# A nanobody interface with the regulator YxaF

The target is the putative HTH-type transcriptional regulator YxaF from Roseovarius indicus, possibly a single domain of it.

Target sequence: MAPRNSSKNLILDKAYELVMVNGYAGTSIDMILQATGLTKGAFFYHFKSKTDLGMELARRYVNQDSSKFYRIIQAVDKQMDDPLERNLVFIERLAEWYEEQTNMPGCLFASFSYYKVSDETALFMKKAQRKWRKFYSQRYEEIMQQYPPRIPVRSEDLADHFMGTVEGGFVLSRIYQQPEHVAMQLRQFKNYVQLIFEPEAGQAATG

Starting nanobody, numbered sequentially like the target: QVQLQESGGGLVQPGGSLRLSCAASGTDIEGTRMGWYRQAPGKERELVASIFLFDVKYYAESVEGRFTISRDNVKNTLYLQMNSLKPEDTAMYYCRDNSRRSWGQGTQVTVSS

All structures and binding outcomes described here come from computational prediction, not from measurement.

## The CDR1 and CDR2 surface

The first candidate carries Gly31Lys in the nanobody's CDR1 and ranks far lower than the starting design. Gly31 lies at the edge of contact with target Lys134, Phe135 and Gln138, and the lysine variant yields no reliable pose. A long, positively charged side chain may be hard to accommodate beside Lys134.

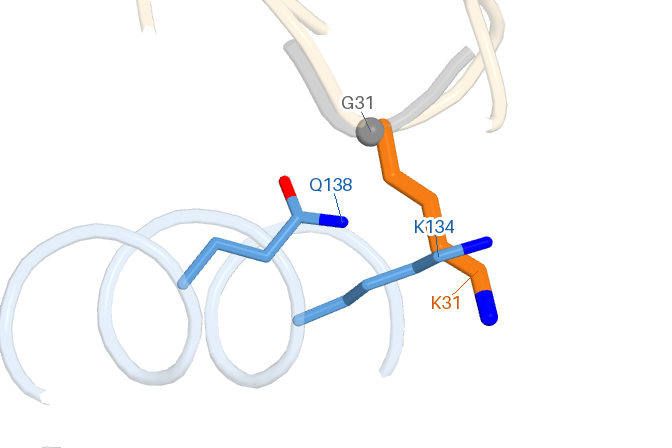
Gly31Lys is laid onto the earlier design's pose near target Lys134 and Gln138, with the old side chain in gray, the new one in orange and target residues in blue. Only one of the repeated predictions is pictured each time, with dashes for its possible hydrogen bonds; only those that persist from model to model count as bonds in the text.

Tyr58Asn, in CDR2, also underperforms the starting design in silico. The original ring rests against target Tyr70, while the asparagine variant cannot be placed with confidence. It is therefore unclear whether the trouble lies in removing the ring or in adding the polar amide.

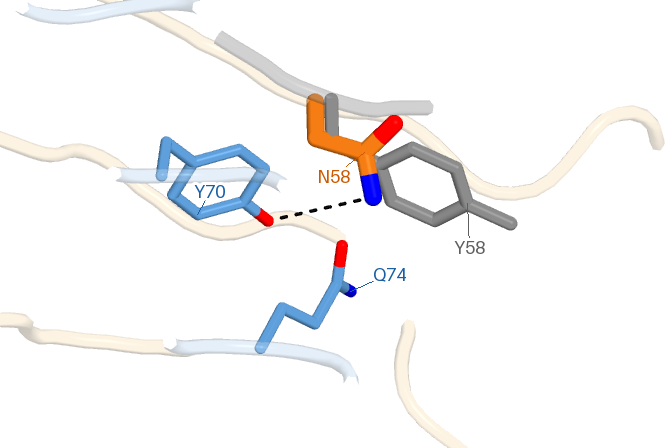
Tyr58Asn is shown with target Tyr70 and Gln74.

Arg33Tyr, in CDR1, is predicted to stabilize the complex and becomes the current lead. The arginine touches target Tyr70 and forms a salt bridge with Asp77. Tyrosine gives up that charge pair, stays against Tyr70 and reaches Ile73 and Phe135. Covering this hydrophobic patch appears to be worth more than the salt bridge, as is often true when a charge pair is exposed to water.

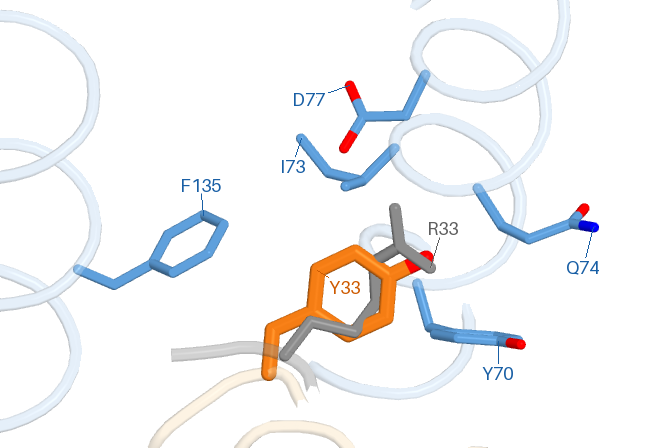
Arg33Tyr is shown among target Tyr70, Ile73, Gln74, Asp77 and Phe135.

## Around target Tyr70 and Trp132

With Phe54Gln in CDR2, the next candidate ranks below the current lead. The phenylalanine sits among target Val62, Ala128, Lys131 and Trp132. Glutamine loses Trp132, keeps the others, and makes hydrogen bonds to Ser66 and the backbone of Ala128. The new bonds apparently do not make up for an aromatic ring in these largely nonpolar surroundings.

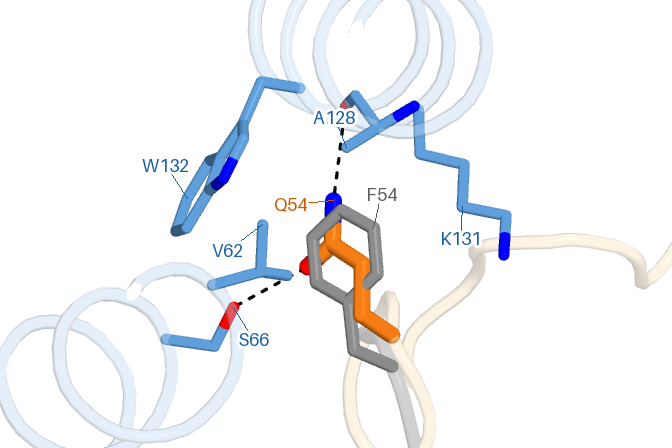
Phe54Gln is shown with target Val62, Ser66, Ala128, Lys131 and Trp132.

Tyr33Asp is predicted to destabilize the complex. The short aspartate retains target Tyr70 but no longer reaches Ile73 or Phe135, and the nanobody's Phe52 loses contact with Ser66. This supports the idea that position 33 needs a broad ring. A negative charge near target Asp77 may add a further penalty.

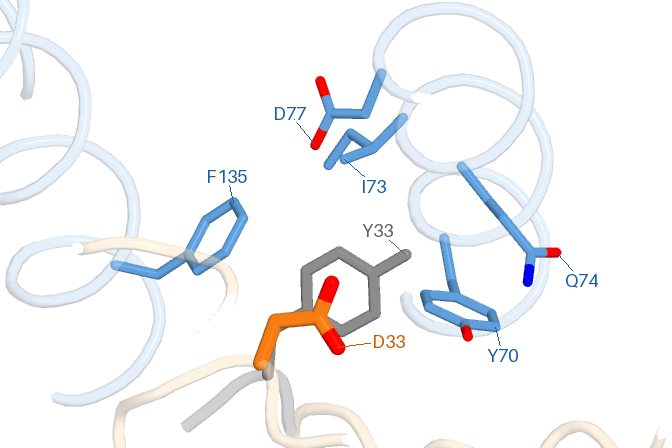
Tyr33Asp is shown with target Tyr70, Ile73, Gln74, Asp77 and Phe135.

Tyr58Gly outperforms the current lead in silico and is carried forward alongside Tyr33. Glycine only grazes target Tyr70, where the ring used to lie, but the nanobody's Phe52 gains contact with Ile73. Removing the side chain may let CDR2 settle more favorably. The ring is evidently dispensable here, so the earlier result may reflect asparagine itself, though that candidate also still had Arg33.

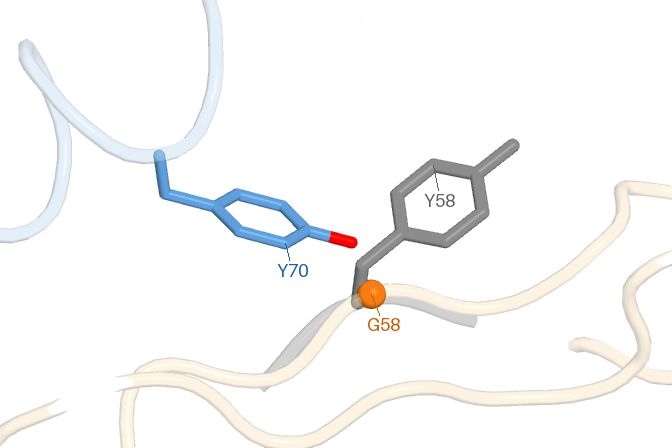
Tyr58Gly is shown beside target Tyr70.

The Phe54Ile candidate ranks far lower. In the current lead, Phe54 contacts target Val62, Ser66, Ala128, Lys131 and Trp132, whereas the isoleucine variant has no dependable pose. Both residues are hydrophobic, so shape is a plausible cause: a side chain that branches close to the backbone cannot reproduce a flat ring.

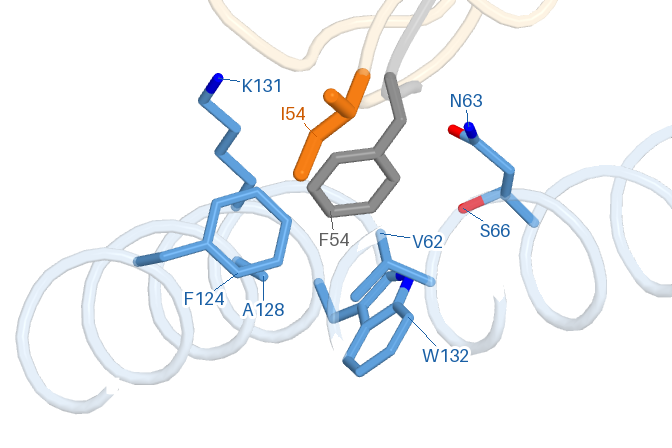
Phe54Ile is shown with target Val62, Asn63, Ser66, Phe124, Ala128, Lys131 and Trp132.

Phe52Gly is predicted to destabilize the complex severely. This CDR2 ring nestles among target Ser66, Phe69, Tyr70, Ile73, Trp132 and Phe135, and without it no convincing binding arrangement emerges. Unlike Tyr58, it lies within an aromatic cluster, where glycine would probably leave a costly cavity.

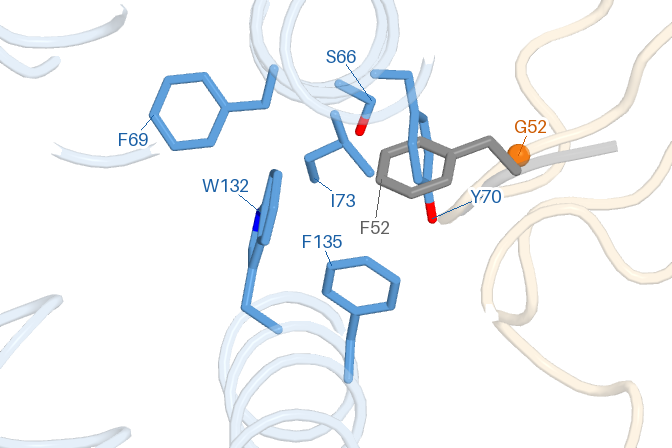
Phe52Gly is shown among target Ser66, Phe69, Tyr70, Ile73, Trp132 and Phe135.

Ser50Tyr, also in CDR2, underperforms in silico. The serine's hydrogen bond to target Tyr70 is replaced by packing against the same residue. Meanwhile, the nanobody's Phe52 loses target Phe69, and its Val56 loses Tyr70. The larger side chain seems to disturb its neighbors while sacrificing a well-placed polar contact.

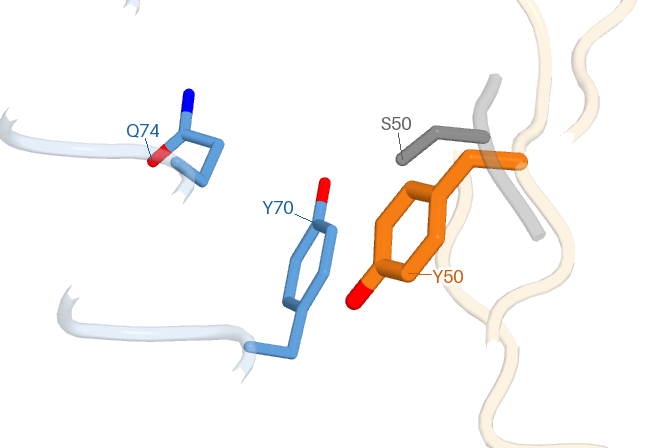
Ser50Tyr is shown with target Tyr70 and Gln74.

## The lysine-bearing helix and the adjoining CDR2 contacts

Gly31Val ranks far higher and joins Tyr33 and Gly58 in the current lead. Where glycine now only brushes target Lys131, valine lies against Lys131 and Lys134, and its backbone forms a hydrogen bond with Gln138. The nanobody's Tyr33 gains contact with Gln74 and Asp77, and its Leu53 with Lys131. Hydrogen bonds are lost between nanobody Asp28 and target Lys134, and between nanobody Arg101 and target Asp81.

Lysines have hydrocarbon stems beneath their charged tips. A compact nonpolar residue can cover those stems without adding a like charge, which may explain why valine and lysine fare so differently at position 31.

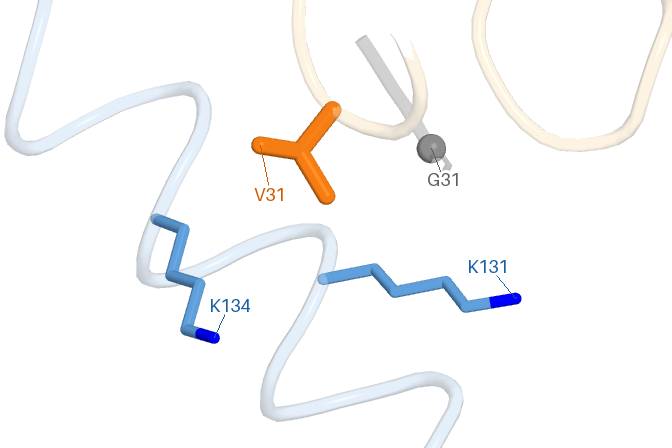
Gly31Val is shown with target Lys131 and Lys134.

Phe52Ile is predicted to destabilize the complex. Isoleucine keeps target Tyr70 and Phe135 and picks up Gln74, but loses Ser66, Phe69, Ile73 and Trp132. The nanobody's Leu53 and Phe54 both let go of Ser66, and its Glu30 stops packing against Lys131, although Arg101 regains its bond to Asp81. The setback is smaller than with glycine, as expected if isoleucine partly fills the ring's space.

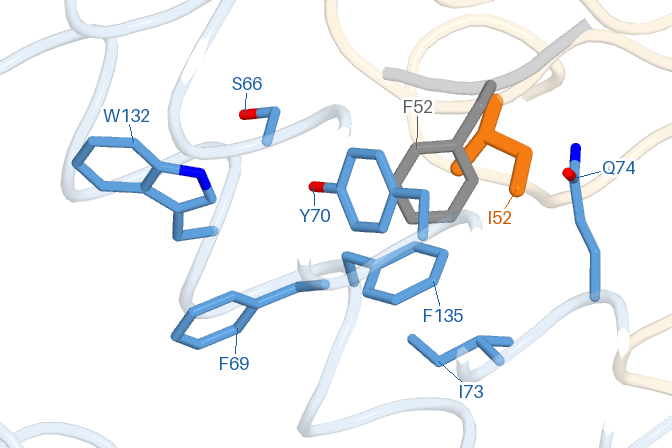
Phe52Ile is shown with target Ser66, Phe69, Tyr70, Ile73, Gln74, Trp132 and Phe135.

Lys57Tyr leaves the ranking essentially unchanged and is not adopted. Lysine and tyrosine alike make only marginal contact with target Tyr70. This CDR2 side chain appears to lie outside the working interface, where an added ring has little to engage.

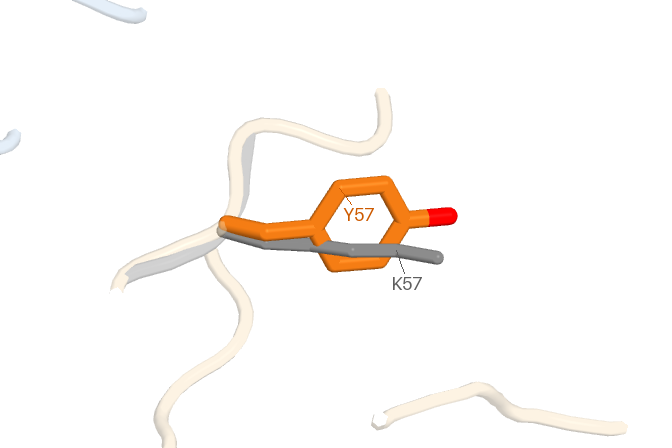
Lys57Tyr is shown, with no target residue near enough to be drawn.

Phe54Ile, tried now on the Val31 background, again ranks far lower. This time there is a pose to examine: isoleucine keeps target Val62, Ala128 and Lys131 but misses Ser66 and Trp132. The nanobody's Phe52 also loses Phe69 and Ile73, and Leu53 loses its backbone hydrogen bond to Ser66, while Arg101 gains a bond to the backbone of target Asp77. The ring at 54 may thus help seat the whole CDR2 loop.

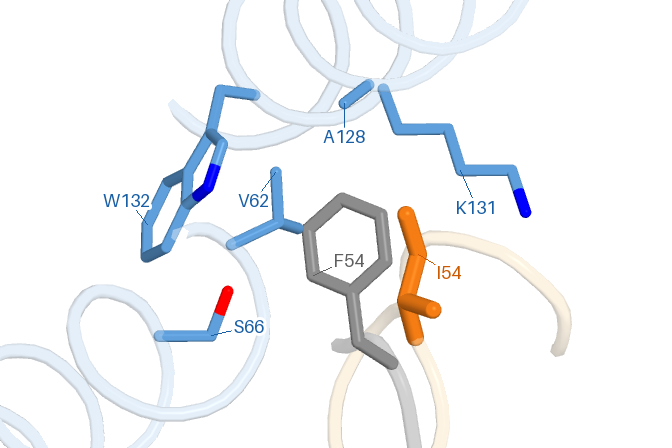
Phe54Ile is shown with target Val62, Ser66, Ala128, Lys131 and Trp132.

Phe54Leu underperforms by a wide margin in silico. Leucine preserves the ring's partners, including target Trp132, except for Ser66. CDR1 contacts shift as well: Val31 trades target Lys131 for Phe135, Tyr33 loses Ile73 and Asp77 while forming a hydrogen bond with Gln74, and Glu30 gains a salt bridge to Lys134.

These changes do not fully explain so large a drop. Still, glutamine, isoleucine and leucine all fall short, suggesting that the site needs an aromatic shape and that hydrophobicity alone is insufficient. Glutamine's hydrogen bonds may account for its milder setback.

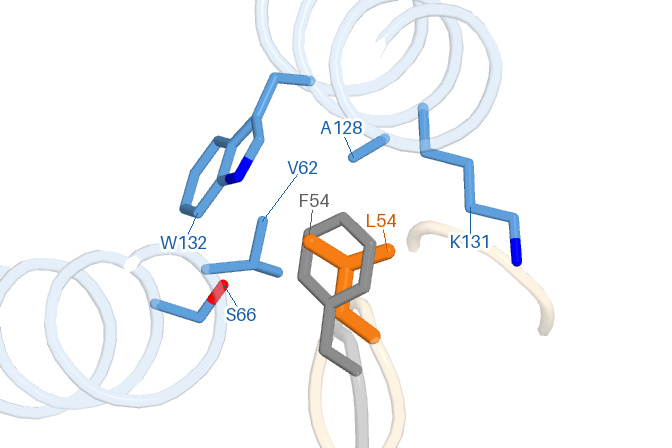
Phe54Leu is shown with target Val62, Ser66, Ala128, Lys131 and Trp132.

Leu53Ile ranks about level with the current lead, which is kept. Isoleucine stays against target Trp132 and Phe135 but lacks leucine's contact with Lys131 and its backbone hydrogen bond to Ser66. The shared aromatic contacts are probably what matters most, and either aliphatic shape can supply them.

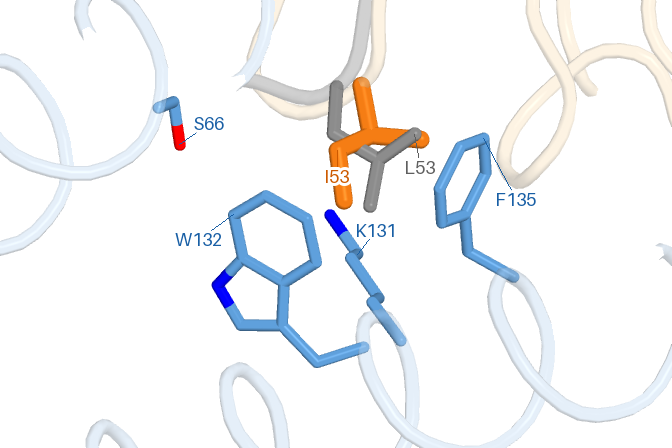
Leu53Ile is shown with target Ser66, Lys131, Trp132 and Phe135.

## CDR3 and the charged edge

Arg100Tyr, in CDR3, is predicted to destabilize the complex markedly. The arginine lies along target Gln138 and Glu142 and forms salt bridges with Glu141 and Glu142, whereas tyrosine only skims Gln138 and Glu141. Elsewhere, nanobody Arg96 loses its salt bridge to target Asp81, Asn98 its backbone bond to Arg86, and Tyr33 its contact with Asp77. Arg101 recovers its bond to Asp81.

The same substitution helps at position 33, where the ring finds a hydrophobic patch. Here it faces glutamates and seems to offer nothing in place of the positive charge.

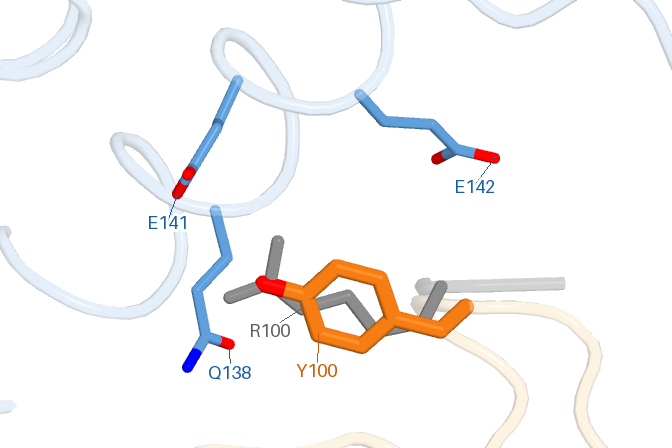
Arg100Tyr is shown with target Gln138, Glu141 and Glu142.

## The assembled interface

The best design combines Gly31Val, Arg33Tyr and Tyr58Gly. It ranks far higher than the starting nanobody, and its interface is predicted with confidence.

Final sequence: QVQLQESGGGLVQPGGSLRLSCAASGTDIEVTYMGWYRQAPGKERELVASIFLFDVKGYAESVEGRFTISRDNVKNTLYLQMNSLKPEDTAMYYCRDNSRRSWGQGTQVTVSS

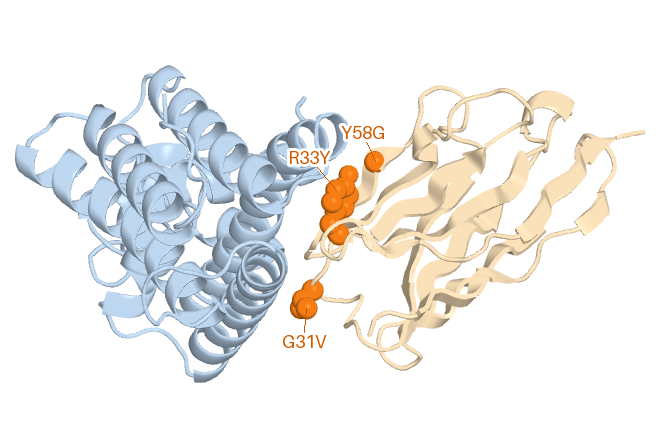
The whole final complex is shown with the target in pale blue, the nanobody in pale orange and the side chains that differ from the start as orange spheres.

The predictions favor an aromatic core in the binder, with Phe52 inside the target cluster of Phe69, Tyr70, Ile73, Trp132 and Phe135, and Phe54 between Val62, Ala128, Lys131 and Trp132. Position 53 accepts leucine or isoleucine against Trp132 and Phe135. Tyrosine is preferred at 33, over target Tyr70 and Ile73, and compact, nonpolar valine at 31, against Lys131 and Lys134.

Beside target Tyr70, the predictions favor small binder residues: serine at 50 for its hydrogen bond, and glycine at 58, whose backbone also bonds to Tyr70 in the final model. At the acidic edge they favor arginine at 100, paired with target Glu141 and Glu142. Position 57 appears indifferent between lysine and tyrosine.

The changes to avoid, by these predictions, are nonaromatic replacements at 52 or 54, lysine at 31, aspartate at 33, a bulky ring at 50, asparagine at 58, and exchanging the positive charge at 100 for a neutral ring.